# Reading a Nanobody Interface on an FtsZ C-Terminal Domain

One phenylalanine gives this site its character. It ends a run of small and greasy residues on a strand of the target, beside a helix that mixes nonpolar side chains with an acid. The target is the cell division protein FtsZ C-terminal domain-containing protein from Arcobacteraceae. FtsZ is the tubulin-like protein that forms the division ring in bacteria. The binder is a nanobody, a single antibody domain that reaches its target with three loops, CDR1 to CDR3.

Structures and outcomes here are all computed by a prediction model, and none has been tested at the bench.

Target sequence: MNENIIVDDADYKTILSKGGRVERFSGSFHNNDSEESVLKPIMNDLKYAKGLLVKFTLSNEDLSLGDIEKFMIKINEITNKDAAIIFGVYYEDLKAGTFKCDILISGLPEN

Starting binder: DVQLVESGGGLVNPGGSLRLSCAASGRTSDLGTMGWFRQAPGKEREFVVAINGLGVIDDAVSLEGRFTISRDNAKNTVYLQINSLRPEDTAVYYCASSEKVLIGVPGNEGLYKYWGQGTLVTVSS

Residues are numbered sequentially along each chain, not by an antibody scheme. The phenylalanine is the target's Phe87, closing the strand Ala84, Ile85, Ile86, Phe87. The binder's CDR3 runs along it: Val101 and Ile103 make backbone hydrogen bonds with Phe87 and Ile85, while Leu102 rests on Ile86 and Val105 on Ala84. The binder's Leu31 (CDR1) and Leu54 (CDR2) cover the target helix around Leu65, Glu69 and Met72. Two basic binder residues face acids: Arg27 pairs with Glu3, and Lys100 with Asp8 and Asp11.

Each variant below is compared with the template, meaning the best design so far. Pause after each edit is described and guess the result.

## 1. V101M

The edit falls in CDR3, where the binder's Val101 lies against the target's Phe87 and shares a backbone hydrogen bond with it. Methionine is also nonpolar, but longer.

The variant scores below the template, which stays unchanged. Met101 keeps both contacts with Phe87, but the binder's Leu31 loses its hold on the target's Met72. The longer side chain may disturb the fit nearby, though the contacts at 101 alone do not explain the loss.

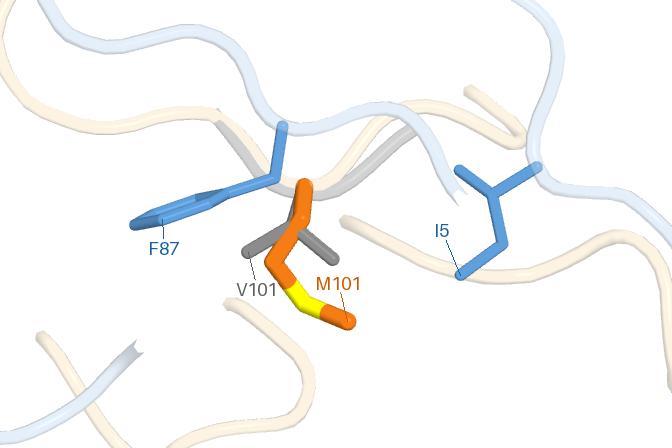
V101M beside the target's Ile5 and Phe87, with the old side chain in gray, the new one in orange and the target's residues in blue. Dashes in these pictures mark polar contacts in a single prediction; the text goes by what most predictions agree on, which may be fewer bonds.

## 2. L54D

In CDR2, the binder's Leu54 sits on the target's Glu69 and Met72. The edit swaps this greasy side chain for a short, negatively charged one.

The result is a large predicted loss, and the template stands. The model cannot place the variant with confidence, so there are no new contacts to read. A likely reason is that aspartate cannot replace leucine's nonpolar contact with Met72, and its charge matches that of Glu69.

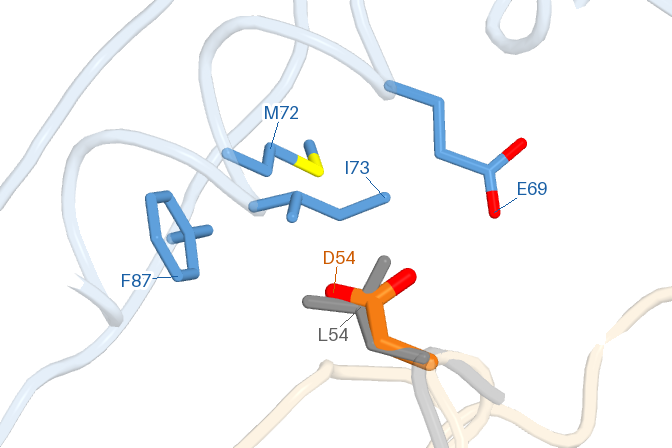
L54D laid onto the earlier design's pose, near the target's Glu69, Met72, Ile73 and Phe87.

## 3. L54R and K100R

Two binder positions change together. Leu54 covers Glu69 and Met72 of the target; Lys100, in CDR3, forms salt bridges with Asp8 and Asp11 and also lies against Asp11. Both become arginine.

This variant is predicted to bind far more weakly, and the template is kept. No reliable pose emerges. K100R preserves the positive charge and L54R places one near an acid, so simple charge matching does not account for the loss. The pair cannot be separated.

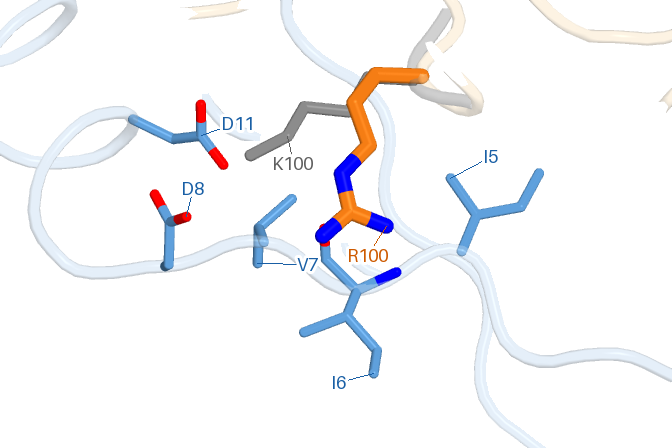
K100R laid onto the earlier design's pose, near the target's Ile5, Ile6, Val7, Asp8 and Asp11.

## 4. R27Y

The binder's Arg27, in CDR1, forms a salt bridge with the target's Glu3. Tyrosine brings an aromatic ring but no charge to pair with that acid.

The variant scores level with the template, which is retained. Tyr27 settles into no lasting contact with the target. The salt bridge disappears at no visible cost, which suggests that it adds little to the predicted binding.

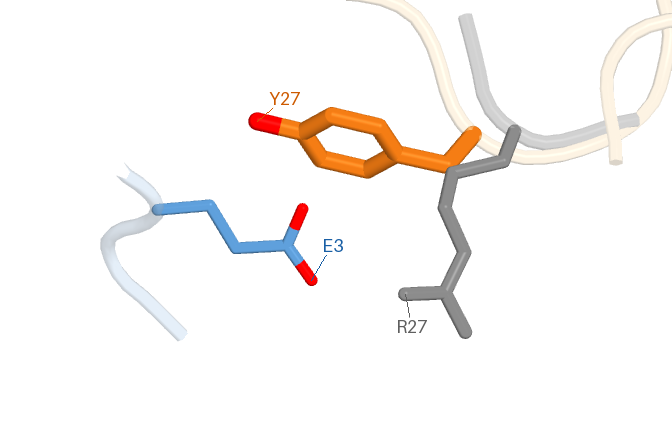
R27Y near the target's Glu3.

## 5. L111A

Late in CDR3, the binder's Leu111 only grazes the target's Asp11. The edit trims it to alanine.

Here there is a predicted gain, and L111A is carried into the template. Ala111 itself has no steady contact with the target. Elsewhere, the side chain of the binder's Lys100 picks up a hydrogen bond to the backbone of the target's Ile6, which may contribute to the gain.

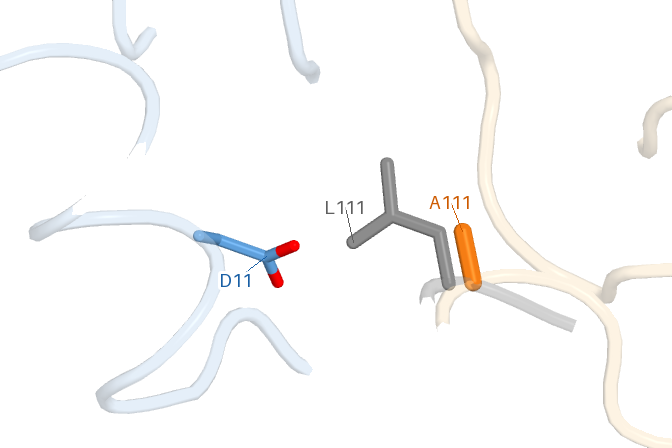
L111A near the target's Asp11.

## 6. L54A and K100Y

Leu54 still covers the target's Glu69 and Met72. Lys100 now combines its salt bridges to Asp8 and Asp11 with the hydrogen bond to Ile6. The variant shortens the first to alanine and turns the second into tyrosine.

It scores far below the template, so neither edit is kept. The model offers no trustworthy pose. Alanine has less nonpolar surface than leucine, and tyrosine has no positive charge for the two aspartates; either change, or both, could be responsible.

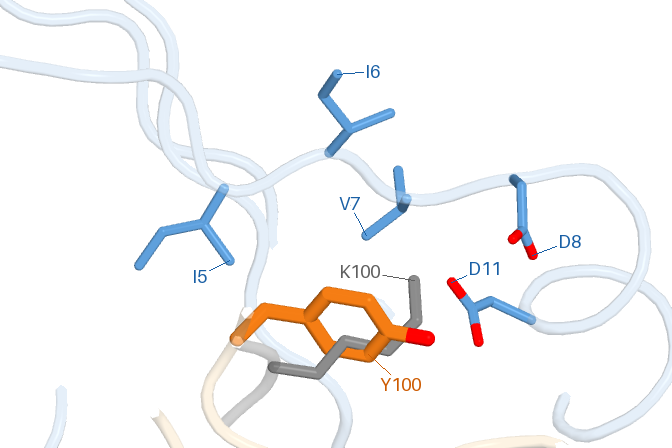
K100Y laid onto the earlier design's pose, near the target's Ile5, Ile6, Val7, Asp8 and Asp11.

## 7. E99F and G104N

Both edits are in CDR3, at positions with slight contacts. The binder's Glu99 brushes the target's Ile5, and Gly104 brushes Ala83 and Ala84. They become phenylalanine and asparagine.

The model predicts a large loss, and the template does not move. With the interface not confidently placed, the contacts give no explanation, and this variant alone cannot say which edit matters.

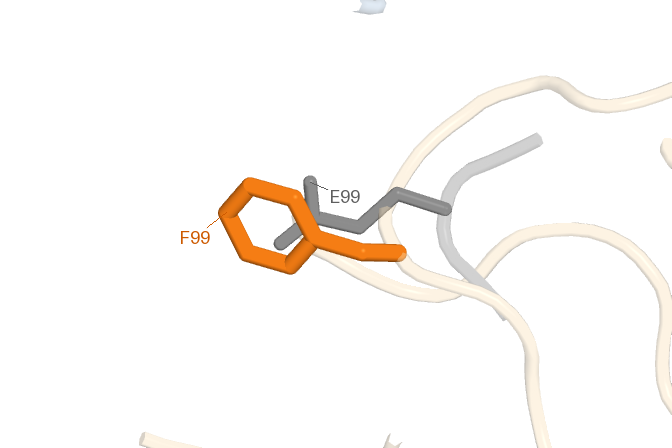
E99F laid onto the earlier design's pose, with no target residue close enough to be drawn.

## 8. V101A and I103D

These two binder residues each share a backbone hydrogen bond with the target strand, Val101 with Phe87 and Ile103 with Ile85. Val101 also leans on Phe87, and Ile103 on Asn76 and Ile85. One edit shrinks a side chain; the other replaces a greasy one with an acid.

The variant is predicted to bind far more weakly, leaving the template as it was. Its pose is unreliable. Placing a charge beside nonpolar Ile85 is a plausible cause, but the smaller alanine may share the blame.

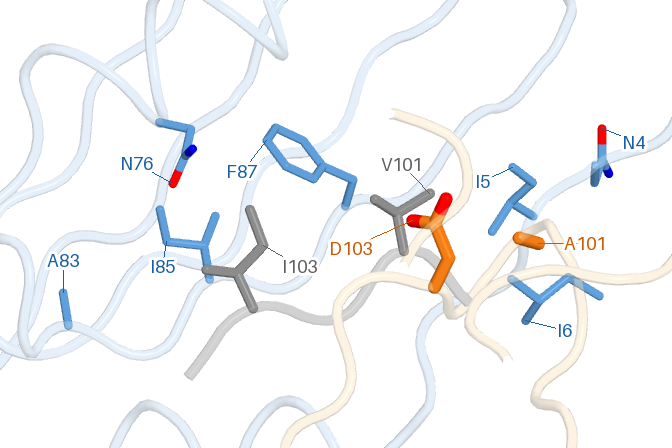
V101A and I103D laid onto the earlier design's pose, near the target's Asn4, Ile5, Ile6, Asn76, Ala83, Ile85 and Phe87.

## 9. E99S and G104N

G104N appears again, now with serine at 99. In the template, the binder's Glu99 touches the target's Ile5 lightly and Gly104 has only slight contact with Ala83 and Ala84.

This variant scores above the template, and both edits are carried forward. Ser99 still only skims Ile5. The side chain of Asn104 hydrogen-bonds to the backbone of the target's Lys81 and Ala83 and lies against Asp82 and Ala83. Asparagine offers a polar group that glycine lacks, which may help. With Asn104 common to both pairs, serine is favored over phenylalanine at 99 in this context.

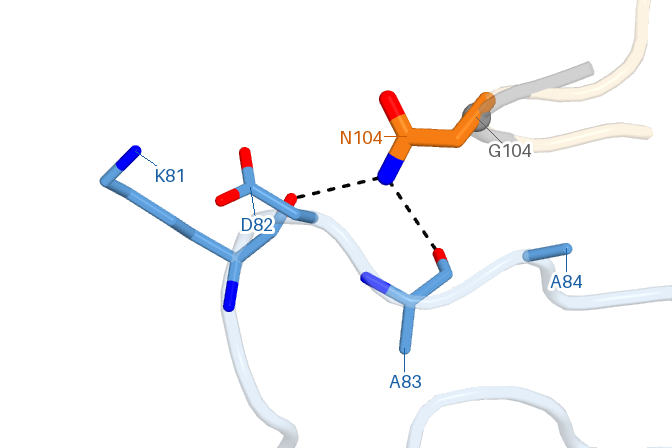
G104N near the target's Lys81, Asp82, Ala83 and Ala84.

## 10. S99Q and I103F

The binder's Ser99 has its faint contact with the target's Ile5. Ile103 rests on Asn76 and Ile85 and shares a backbone hydrogen bond with Ile85. The edits lengthen the first side chain and make the second a bulky aromatic.

A large predicted loss follows, and the template remains in place. There is no dependable pose to interpret. Phenylalanine may be too big for isoleucine's place, but S99Q changes at the same time.

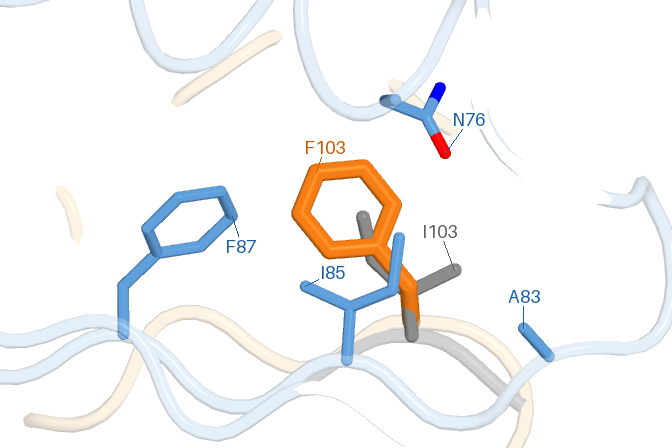
I103F near the target's Asn76, Ala83, Ile85 and Phe87.

## 11. L31W

In CDR1, the binder's Leu31 sits on the target's Leu65 and Met72. Tryptophan is much larger and aromatic.

The variant scores below the template and is set aside. Trp31 reaches Leu65, Gly66, Glu69 and Met72, a wider spread than before. Meanwhile the binder's Leu54 lets go of Glu69, and Lys100 loses its hydrogen bond to the backbone of Ile6. The large ring may gain its own contacts at its neighbors' expense.

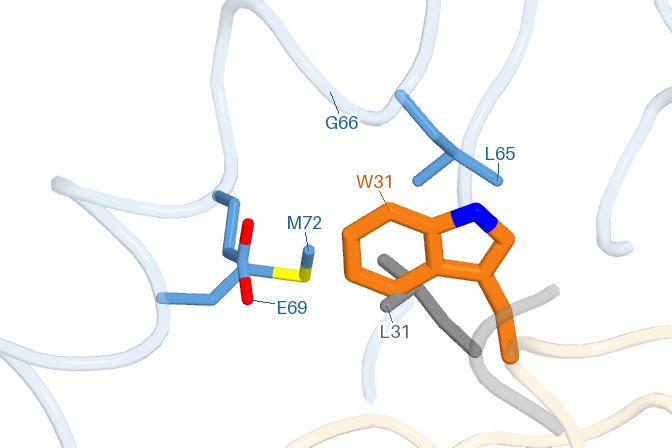
L31W near the target's Leu65, Gly66, Glu69 and Met72.

## 12. L54E and L102S

Two leucines of the binder become polar. Leu54 covers the target's Glu69 and Met72, and Leu102, in CDR3, lies against Ile86.

The model predicts much weaker binding, and the template holds. Once more, the variant cannot be placed confidently. Both edits give up nonpolar surface where the target offers nonpolar partners, a likely reason that does not tell the two apart.

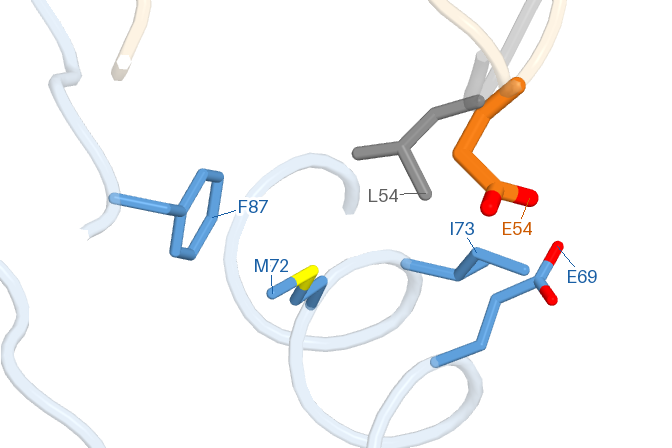
L54E laid onto the earlier design's pose, near the target's Glu69, Met72, Ile73 and Phe87.

## 13. L31F

The binder's Leu31 again gives way to an aromatic, this time the smaller phenylalanine. In the template it rests on Leu65 and Met72 of the target.

This is a predicted loss, so leucine stays in the template. Phe31 touches Leu65 and Glu69 but no longer Met72. Leu54 again gives up Glu69, and Lys100 its hydrogen bond to Ile6. As with tryptophan, a bulky ring seems to suit this spot less well than leucine.

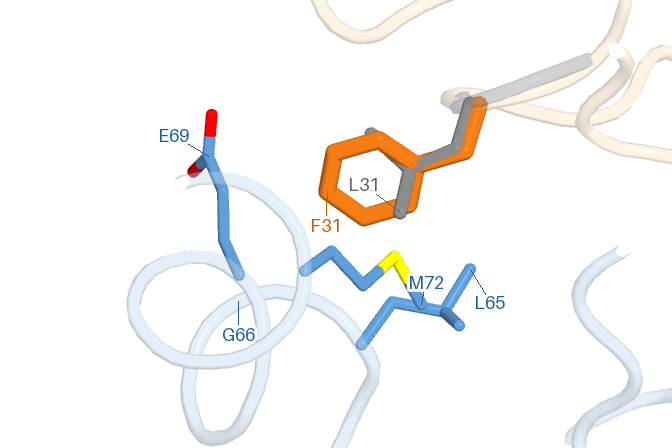
L31F near the target's Leu65, Gly66, Glu69 and Met72.

## 14. A111L and K113D

Position 111 returns to leucine while Lys113, also in CDR3, becomes aspartate. Neither Ala111 nor Lys113 has a steady contact with the target.

The pair scores above the template, and both edits are adopted. Leu111 now lies against the target's Ala10 and Asp11, while Asp113 stays out of contact. Lys100 trades its Ile6 hydrogen bond and Asp8 salt bridge for contacts with Ile5, Val7 and Ile86, keeping Asp11. Arg27 no longer leans on Glu3. Leucine's added nonpolar surface may help, but K113D is not isolated.

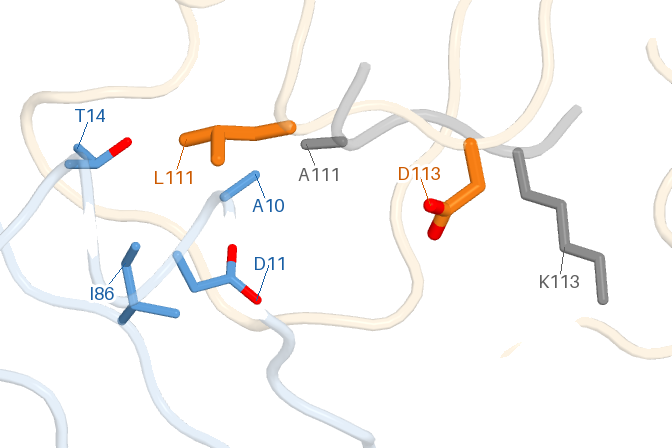
A111L and K113D near the target's Ala10, Asp11, Thr14 and Ile86.

## 15. V56W and V105I

The binder's Val56, in CDR2, just meets the target's Asn76. Val105, in CDR3, sits on Thr14, Ala84 and Ile86. The first becomes a large aromatic, the second a slightly longer aliphatic.

The variant scores far below the template, which keeps both valines. Trp56 does settle on Asn76, and Leu111 gains Ile86. However, Ile105 loses Ile86, Lys100 loses Ile5 and Val7, and Asn108 loses its hydrogen bond to Thr14. The added bulk may upset the CDR3 fit, but its source is unresolved.

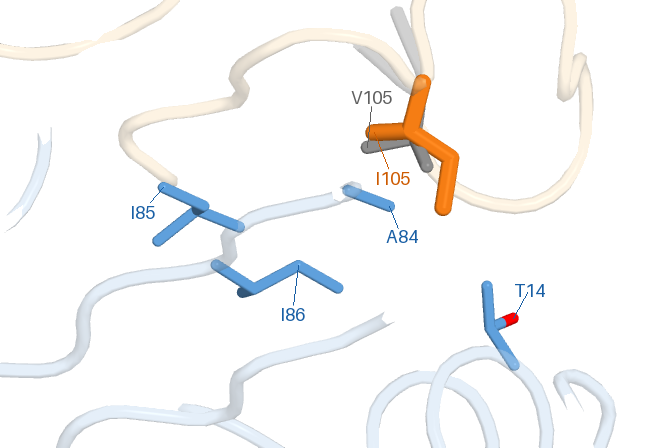
V105I near the target's Thr14, Ala84, Ile85 and Ile86.

## 16. K100W and V101Y

Neighboring CDR3 residues both become aromatic. The binder's Lys100 touches the target's Ile5, Val7, Asp11 and Ile86 and forms a salt bridge with Asp11. Val101 keeps its backbone hydrogen bond and side-chain contact with Phe87.

The result is a predicted loss, and the template is unchanged. Trp100 lies on Asp11, Ile86, Phe87 and Gly88; Tyr101 covers Leu65, Met72 and Phe87 and keeps the backbone bond. Leu111 gains Ile86, but Leu31 loses both Leu65 and Met72. Tryptophan cannot replace lysine's charge beside Asp11, one possible reason among several.

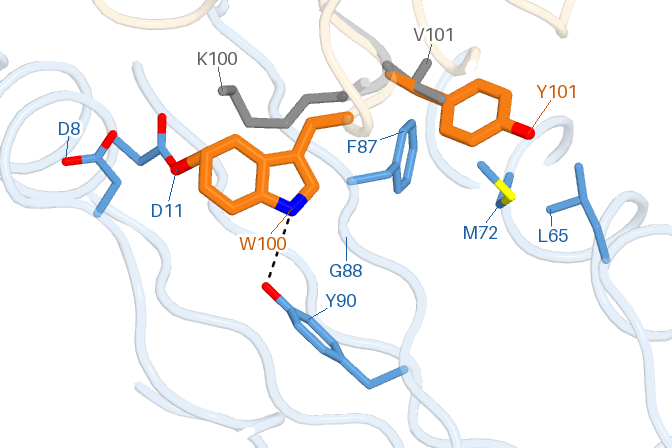
K100W and V101Y near the target's Asp8, Asp11, Leu65, Met72, Phe87, Gly88 and Tyr90.

## 17. S99Y and V105I

V105I returns with a new partner. The binder's Ser99 barely reaches the target's Ile5, and Val105 rests on Thr14, Ala84 and Ile86.

The variant is predicted to bind more weakly than the template, so neither edit stays. Tyr99 has no more than a light touch on Ile5. Ile105 keeps only Ala84, and Lys100 loses Ile5, Val7 and Ile86. The extra bulk may loosen this part of CDR3, though the two edits cannot be separated.

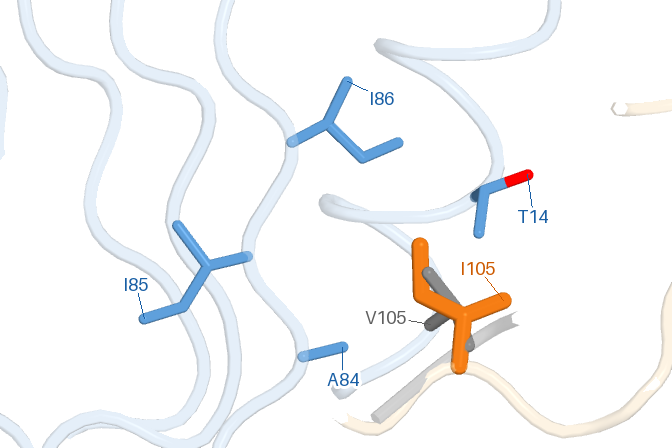
V105I near the target's Thr14, Ala84, Ile85 and Ile86.

## 18. S99F and G110V

Phenylalanine returns at 99, now in a template with Leu111 and Asp113. Ser99 makes faint contact with the target's Ile5, and Gly110 with Ala10. The second edit turns that glycine into valine.

The variant scores above the template, and both edits are carried forward. Phe99 rests on Ile5, and Val110 on Ala10. Both edits add nonpolar surface beside nonpolar target residues, a plausible reason for the gain, with the credit shared.

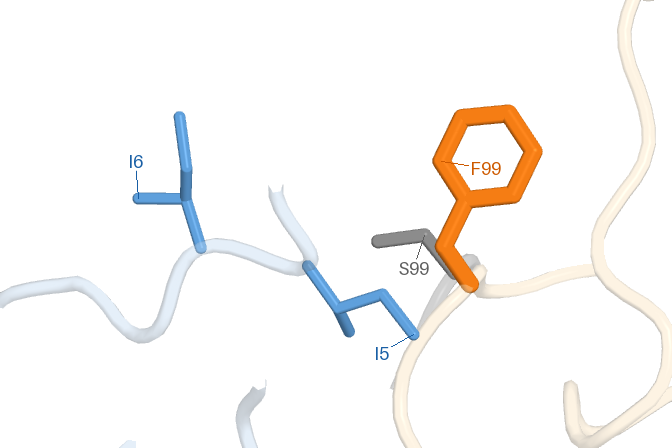
S99F near the target's Ile5 and Ile6.

## The overall best

The last variant is the best design overall, scoring far above the start. It differs from the starting binder by E99F, G104N, G110V and K113D; position 111 is leucine again.

Final binder: DVQLVESGGGLVNPGGSLRLSCAASGRTSDLGTMGWFRQAPGKEREFVVAINGLGVIDDAVSLEGRFTISRDNAKNTVYLQINSLRPEDTAVYYCASSFKVLINVPGNEVLYDYWGQGTLVTVSS

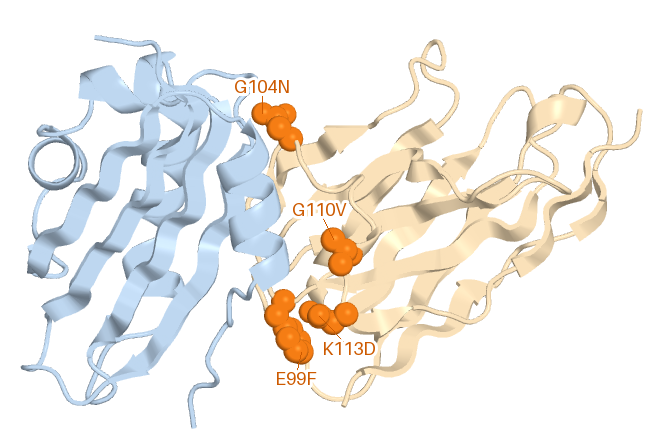
The whole final complex, with the target in pale blue, the binder in pale orange and the side chains that differ from the start as orange spheres.

## What this target wants from a binder

The predictions favor a CDR3 that runs along the target strand from Ala84 to Phe87, with modest aliphatic side chains. Valine at 101 outscores methionine directly. Leucine at 102, isoleucine at 103 and valine at 105 survive every challenge, though their replacements always came with other edits.

On the helix, leucine is favored at 31 over either aromatic tried, and at 54 over aspartate. Alanine, arginine and glutamate at 54 also sit in losing pairs. Nonpolar side chains of moderate size are the safest reading for Leu65 and Met72.

Lysine at 100 is the favored partner for Asp11, and arginine, tyrosine and tryptophan all appear in losing pairs. The charge at 27 looks optional, since tyrosine does about as well.

At the edges, asparagine at 104 can reach the backbone of Lys81 and Ala83, and valine at 110 and leucine at 111 can cover Ala10. Context matters: phenylalanine at 99 belongs to both a losing and a winning pair, and position 111 gains first as alanine, then as leucine alongside K113D. The effect of aspartate at 113 remains unresolved.

What the predictions advise against is charge or lost nonpolar surface at 54, and large aromatics at 31. More tentatively, they disfavor an acid at 103 and extra bulk at 105.